Designing a minibinder for a nucleoporin domain

The starting design is a 63-residue minibinder, two helices joined by a loop, lying along the helices of an NSP1-like C-terminal domain protein from Pleosporales.

Target: MDNEAATGQPKSHSKTGVTFRAAHLDVMVDLNNPRPPVSETFYSLRQQVNTTWHELEAAEGHLVALDDTIDAEMLSYVSANQKATMQQVWAERYRITIQKYAPAIDEAEKCCSELTGGIQALEKAAHGESQTLEGQATLEIDIDVMRNCLDTTKNIIEAGRAQLEQARSRPAGT

Starting binder: MSEQEEYIEFLKKQYYSSVKRYKRFSSRKGIYSGKDYNDELKKYTKKRIDRLIELIEILKKNE

Predicted complex (target, then binder):
Amino acid sequence: MDNEAATGQPKSHSKTGVTFRAAHLDVMVDLNNPRPPVSETFYSLRQQVNTTWHELEAAEGHLVALDDTIDAEMLSYVSANQKATMQQVWAERYRITIQKYAPAIDEAEKCCSELTGGIQALEKAAHGESQTLEGQATLEIDIDVMRNCLDTTKNIIEAGRAQLEQARSRPAGT
Amino acid sequence: MSEQEEYIEFLKKQYYSSVKRYKRFSSRKGIYSGKDYNDELKKYTKKRIDRLIELIEILKKNE
């Protein structure tokens, strides 16, 4: 709600489910030319891809926070159970990893797939648009930034899936 | 390799991976969801690094 004040425009309405921030940016950035030179369809696709990009960032942040959470829980477990065998320590880590990592990895992978598809659609659609040199350069920068986020998140997912595979394949205890 | 040695080696691998992540988040300048976003990821990664060190040390002390 209060974040809309940074644009200085929407004072009488809620942003919940109605408009995306990119539409406000477009209005502010292009005061001398209020419509972008690209088609409405292409503009809408860029807004959709931007939404998917932010969802991926949230999923990435969740995975990074979970890594710390799992280690914090393991520290608490080991501290409270100083007589636990190492088999019990491994088993507890596997339990927490399966419980917390599996749904977060699934969501992050879904976000990666959606953004990858969105970027591909955006690149294909851009071939049919008459873009200025500035517009094309901005698009290339945005795609590069999105791909860097994808690469980082995919590396985190790969590491998480390896831990899940280990957790699911090891026999419990002695 | 003992179970304790195996688990500590696993934790060391997580530590090195986290250091590499921290450096990547520090150099990721092309993301403009906000500089604060990368700074937040660095904070969580640093906390994990510290916890991994603490966890390794307490496991070495336990018998």
């Amino acid at each position: 709600m209060d974040n809309e004040a940074a644009t200085g425009q929407p004072k009488s309405h809620s942003k919940t489910g109605v408009t995306f921030r990119a539409a406000h940016l477009d209005v502010m950035v292009d005061l001398n030319n209020p419509r972008p030179p690209v088609s409405e369809t292409f503009y809408s696709l860029r807004q959709q891809v931007n939404t998917t990009w932010h969802e991926l960032e949230a999923a990435e942040g969740h995975l990074v926070a979970l890594d710390d959470t799992i280690d914090a829980e393991m520290l608490s477990y080991v501290s409270a159970n100083q007589k636990a065998t190492m088999q019990q320590v491994w088993a507890e880590r596997y339990r927490i990893t399966i419980q917390k990592y599996a749904p977060a990895i699934d969501e992050a992978e879904k976000c990666c797939s959606e953004l990858t598809g969105g970027i591909q659609a955006l690149e294909k659609a851009a071939h049919g648009e008459s873009q200025t040199l500035e517009g094309q350069a901005t698009l290339e920068i945005d795609i590069d930034v999105m791909r860097n986020c994808l690469d980082t998140t995919k590396n985190i997912i790969e590491a998480g899936r390896a831990q899940l595979e280990q957790a699911r394949s090891r026999p419990a205890g002695t | 390799m003992s179970e304790q040695e195996e688990y500590i080696e696993f934790l060391k691998k997580q530590y090195y991976s986290s250091v590499k992540r921290y450096k990547r988040f520090s150099s990721r300048k092309g993301i403009y969801s906000g500089k604060d976003y990368n700074d937040e990821l660095k904070k969580y990664t640093k906390k994990r690094i510290d916890r991994l060190i603490e966890l390794i040390e307490i496991l070495k002390k336990n018998e």

The binder's first helix reaches the target's W90 and R93, while its second runs past the acidic E60, D67, D68 and D71 toward the nonpolar L75 and V78. Every structure and verdict here comes from computation, with nothing measured at the bench. Each mutant is compared with the template, the best design so far.

1. What happens with R to Q at position 48, R to I at 51 and L to V at 52? The arginines form salt bridges in the target's D67, D68 and D71 patch, and L52 touches D71. Predicted binding is much weaker, and no reliable pose emerges. Losing positive charge opposite these acids is a plausible cause.

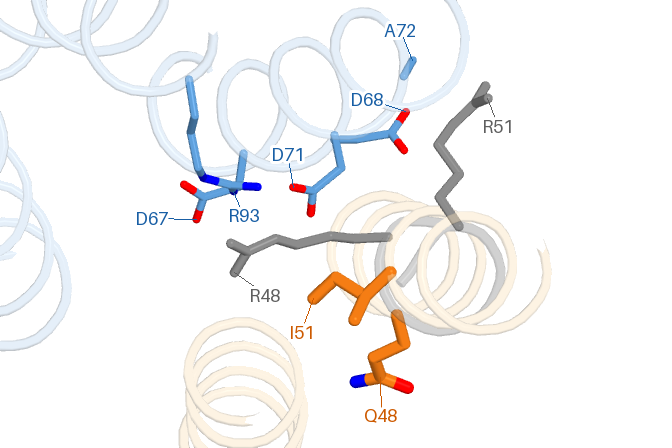
R to Q at 48 and R to I at 51 near the target's D67, D68 and D71, with old side chains gray, new ones orange and target residues blue. These views use one predicted model apiece and draw its polar contacts as dashes; the text counts only contacts that most of the models share.

2. How about F to Y at position 10, Y to F at 44 and L to V at 55? These rest, respectively, on the target's W90, R93 and Q163; V64 and A65; and M74, L75 and V78. The edits are expected to hurt badly. Y10 hydrogen-bonds to Q163 and F44 keeps its partners, but V55 reaches only L75, so valine may be too short.

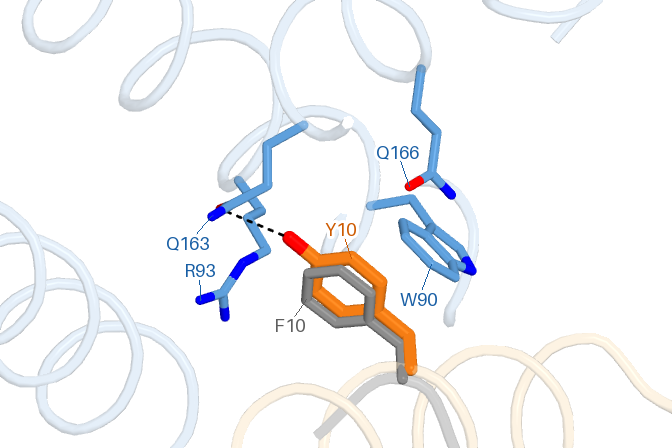
F to Y at 10 beside the target's W90, R93, Q163 and Q166.

3. Can we use F to R at position 10 and R to K at 48? F10 lies against the target's W90 and R93, and R48 bridges D67 and D71. Predicted affinity is far lower, with no dependable pose. R10 might repel R93, or lysine might span the acids poorly.

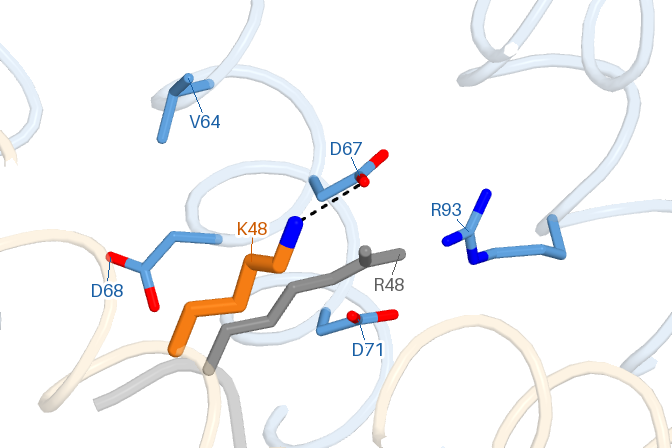
R to K at 48 near the target's D67, D68 and D71.

4. What of E to D at position 6, R to V at 21 and R to K at 51? E6 grazes the target's W90, R21 pairs with D67 and touches I156, and R51 pairs with D68. This mutant is predicted to impair binding. K51 keeps its salt bridge while V21 has no lasting contact, suggesting that R21 is missed.

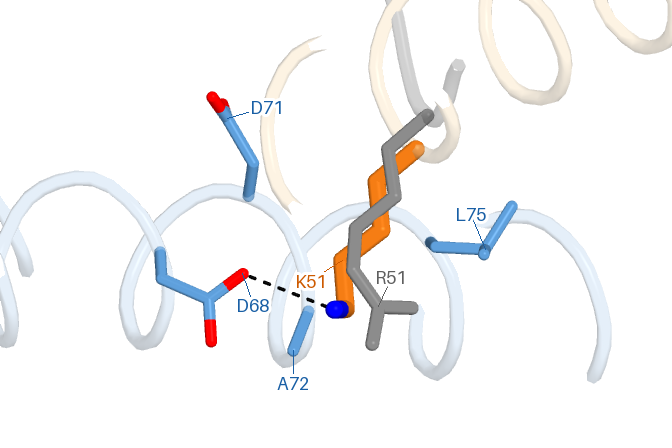
R to K at 51 beside the target's D68, D71 and A72.

5. Suppose we make F to D at position 25, R to Y at 28 and N to Y at 62? F25 covers the target's V64 and T152, R28 bonds to E60 and T152, and N62 brushes V78. Predicted binding is far weaker, and the pose is uncertain. Adding an acid and removing a base probably suits this acidic surface badly.

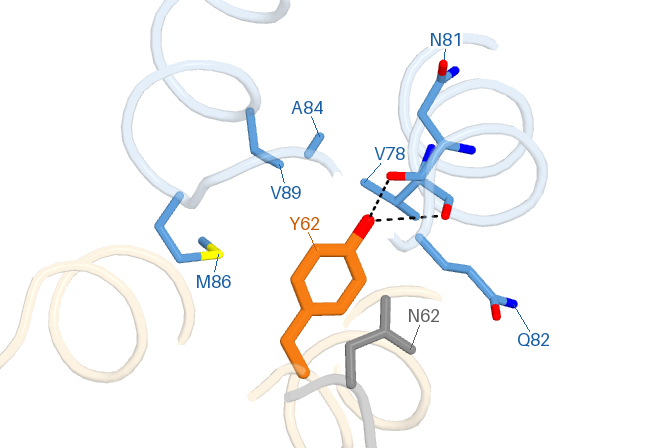
N to Y at 62 near the target's V78, Q82 and A84.

6. What follows from L to F at position 55 and L to I at 59? L55 sits on the target's M74, L75 and V78, and L59 on V78. Predicted affinity is higher, and this becomes the template. F55 keeps those partners while I59 adds M86, perhaps covering the nonpolar patch more fully.

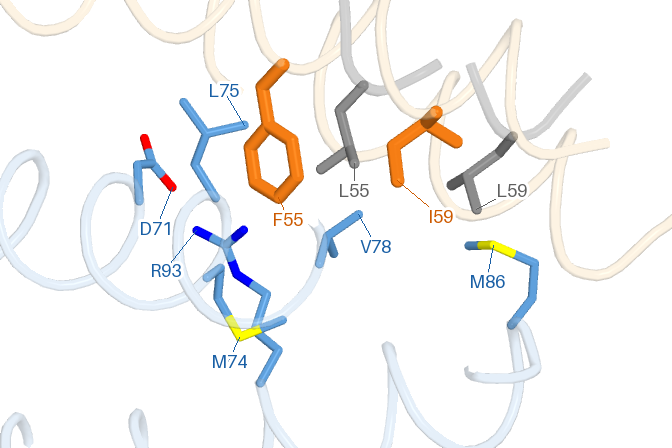
L to F at 55 and L to I at 59 by the target's M74, L75, V78 and M86.

7. Now, F to V at position 10, R to T at 28 and E to I at 54? F10 meets the target's W90 and R93, R28 pairs with E60, and E54 leans on L75. The edits are predicted to impair binding severely, leaving no trustworthy pose. Losing the ring or the salt bridge could be responsible.

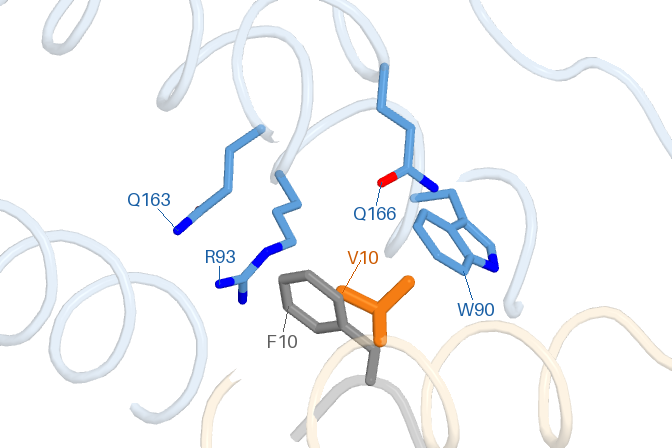
F to V at 10 near the target's W90 and R93.

8. Do E to I at position 40 and Y to F at 44 matter? E40 has no regular partner, and Y44 touches the target's A65. They are expected to hurt. The binder shifts, F44 meets D68, and the binder's Y37 loses its hold on the target's E57, which may be the cost.

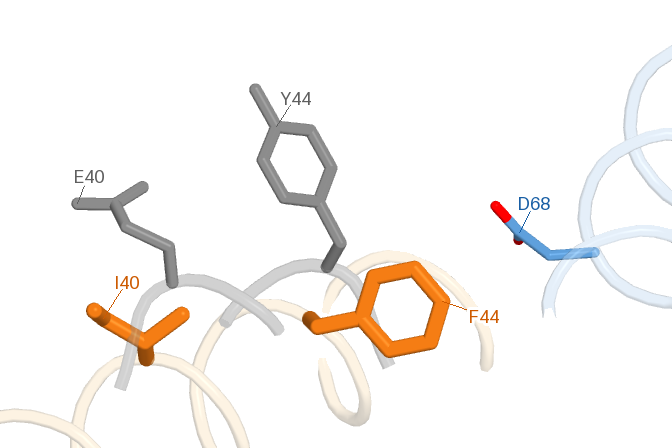
Y to F at 44 and E to I at 40, with the target's D68.

9. What about R to E at position 21, R to Q at 48 and L to I at 52? Both arginines pair with the target's D67, R48 also with D71, and L52 grazes D71. Predicted affinity is much lower, and the binder cannot be placed confidently. D67 would lose both partners and face a like charge, a likely penalty.

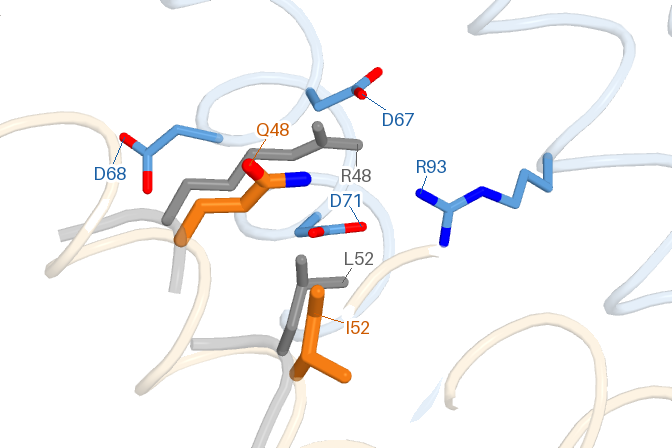
R to Q at 48 and L to I at 52 near the target's D67, D68 and D71.

10. Where do R to H at position 24, E to V at 54 and F to H at 55 lead? R24 skims the target's T152, E54 touches L75, and F55 covers M74, L75 and V78. Predicted binding is essentially unchanged, so the template stays. H24 hydrogen-bonds to T152 and V54 keeps L75, while H55 loses it. Gains and losses may cancel.

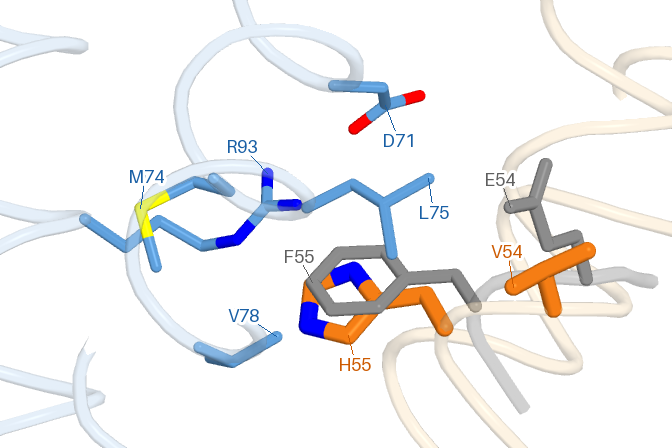
F to H at 55 and E to V at 54 beside the target's M74, L75 and V78.

11. And E to A at position 3, L to F at 11 and R to M at 51? E3 hydrogen-bonds to the target's W90, L11 brushes R93, and R51 pairs with D68. Predicted binding is much weaker. In a shifted pose, A3 meets M86, F11 meets D71, and M51 rests on D71 and A72. Greasy contacts apparently cannot replace the lost polar bonds.

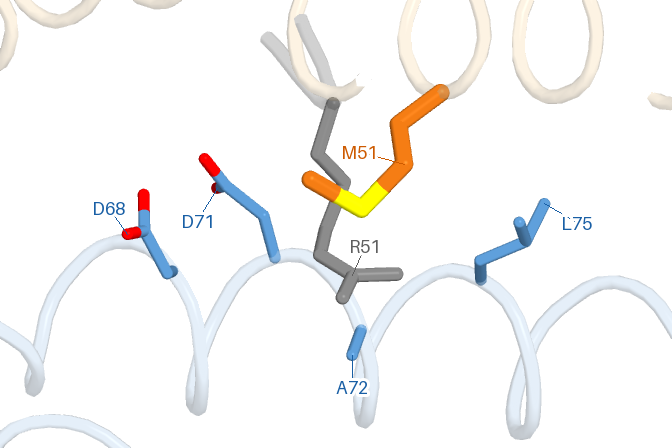
R to M at 51 beside the target's D68, D71 and A72.

12. What comes of I to G at position 31, Y to R at 32 and R to S at 51? The two loop residues graze the target's V145, while R51 bridges to D68 and touches D71 and A72. The edits are expected to hurt greatly. G31 still grazes V145, R32 finds no partner, and S51 scarcely reaches D68, again pointing to the lost salt bridge.

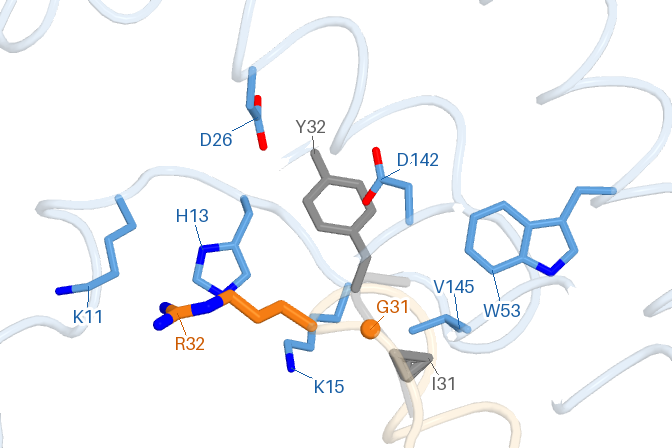
Y to R at 32 and I to G at 31 near the target's W53, D142 and V145.

13. How do Q to L at position 4, G to T at 34 and F to K at 55 fare? Q4 skims the target's M86, G34 has no steady partner, and F55 lies on M74, L75 and V78. Predicted affinity is far lower, without a credible pose. A charge on that nonpolar patch is one suspect.

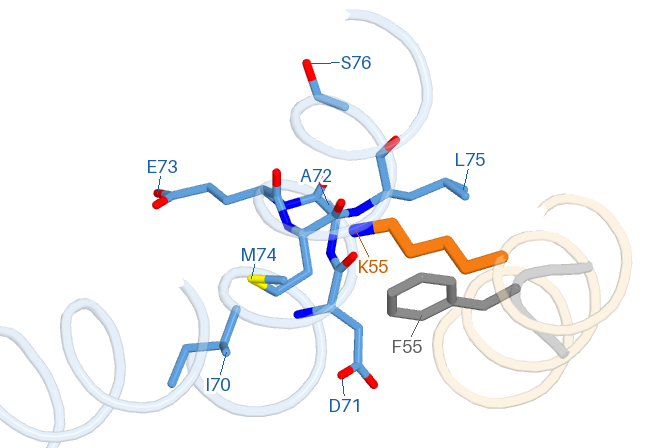
F to K at 55 near the target's M74 and L75.

14. What if we make Y to F at position 7, R to W at 48 and I to M at 58? Y7 nestles against the target's M86, V89 and W90 and hydrogen-bonds to R93; R48 bridges D67 and D71; I58 touches L75. The mutant is predicted to impair binding sharply, and its placement is unreliable. A bulky neutral ring probably cannot stand in for R48.

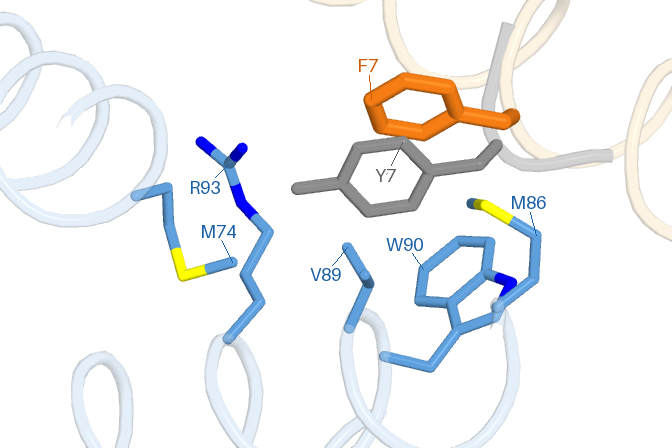
Y to F at 7 near the target's M86, V89, W90 and R93.

15. What do Y to E at position 32, F to I at 55 and N to M at 62 bring? Y32 brushes the target's W53 and V145, F55 covers M74, L75 and V78, and N62 grazes V78. They are expected to help, and all enter the template. E32 has no stable contact, I55 trades V78 for D71, and M62 settles on Q82 and A84, possibly extending the interface usefully.

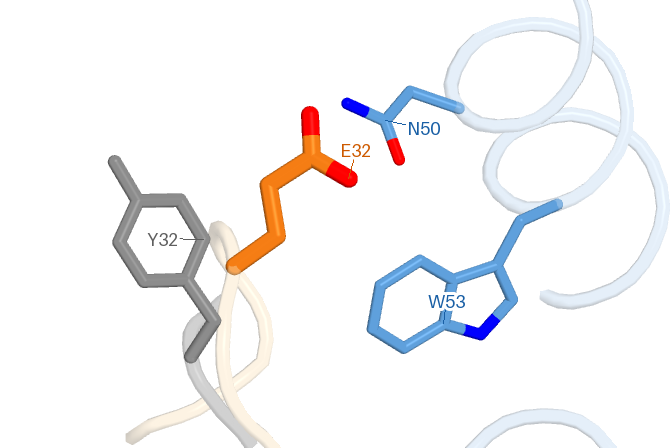
Y to E at 32, with the target's N50 and W53.

16. How about Y to M at position 7, I to G at 31 and K to R at 47? Y7 rests on the target's M86, V89 and W90, I31 skims W53 and V145, and K47 pairs with D68. Predicted binding is stronger, giving a new template. M7 keeps V89 and W90, G31 stays peripheral, and R47 keeps the salt bridge. Elsewhere, the binder's R21 gains the target's N155, and M62 gains V89. The contacts do not single out a cause.

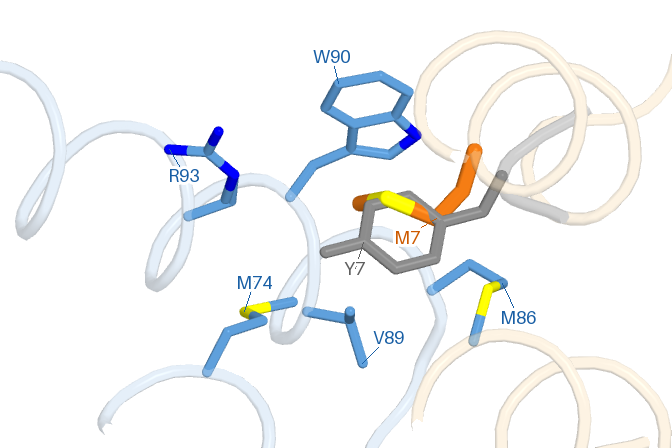
Y to M at 7 beside the target's M86, V89 and W90.

17. What about K to Y at position 29, E to K at 32 and L to Q at 52? K29 grazes the target's D144 and V145, E32 has no partner, and L52 touches D71. Predicted affinity is lower. Y29 meets E57 and C149, K32 stays free, and Q52 hydrogen-bonds to D71. The binder's F10 and R21 lose the target's Q163 and N155, which may outweigh these gains.

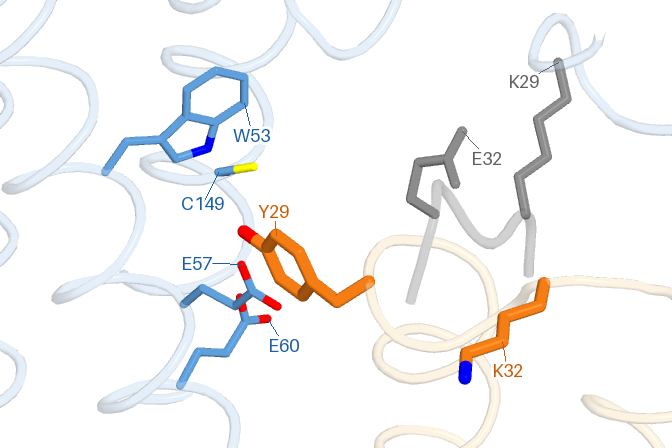
E to K at 32 and K to Y at 29 near the target's W53, E57 and C149.

The best design is mutant 16, which also carries the edits of mutants 6 and 15, with isoleucine superseding phenylalanine at 55. Its modelled interface is confident, and its predicted binding is far stronger than the start's.

Final binder: MSEQEEMIEFLKKQYYSSVKRYKRFSSRKGGESGKDYNDELKKYTKRRIDRLIEIIEIIKKME

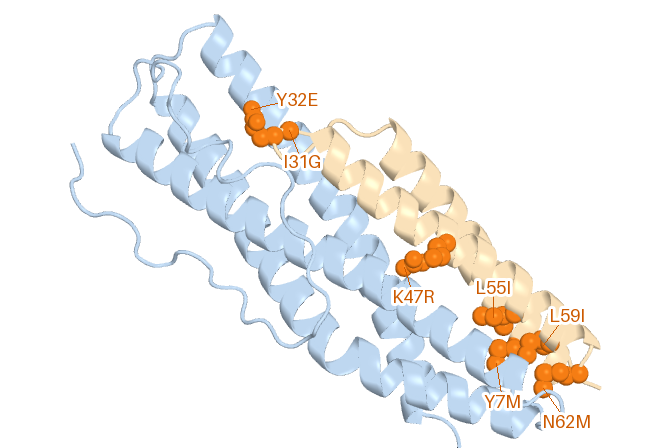
The final complex, with the target pale blue, the binder pale orange and side chains that differ from the start as orange spheres.

What does this target want? Edits always came in groups, so each preference is an inference. The predictions favor arginines at binder positions 21, 28, 48 and 51, and a positive side chain at 47, facing the target's E60, D67, D68 and D71. They favor keeping the rings of F10 against the target's W90 and R93, F25 against V64, and Y37 and Y44 along the stretch from E57 to D68.

Around the target's M74, L75, V78, M86 and V89, they favor sizable nonpolar side chains: isoleucine or phenylalanine at binder position 55, isoleucine at 59, and methionine at 7 and 62. They weigh against valine or lysine at 55, acids at 21 or 25, and above all replacing R48 or R51, since every mutant that does so has weaker predicted binding, even with lysine.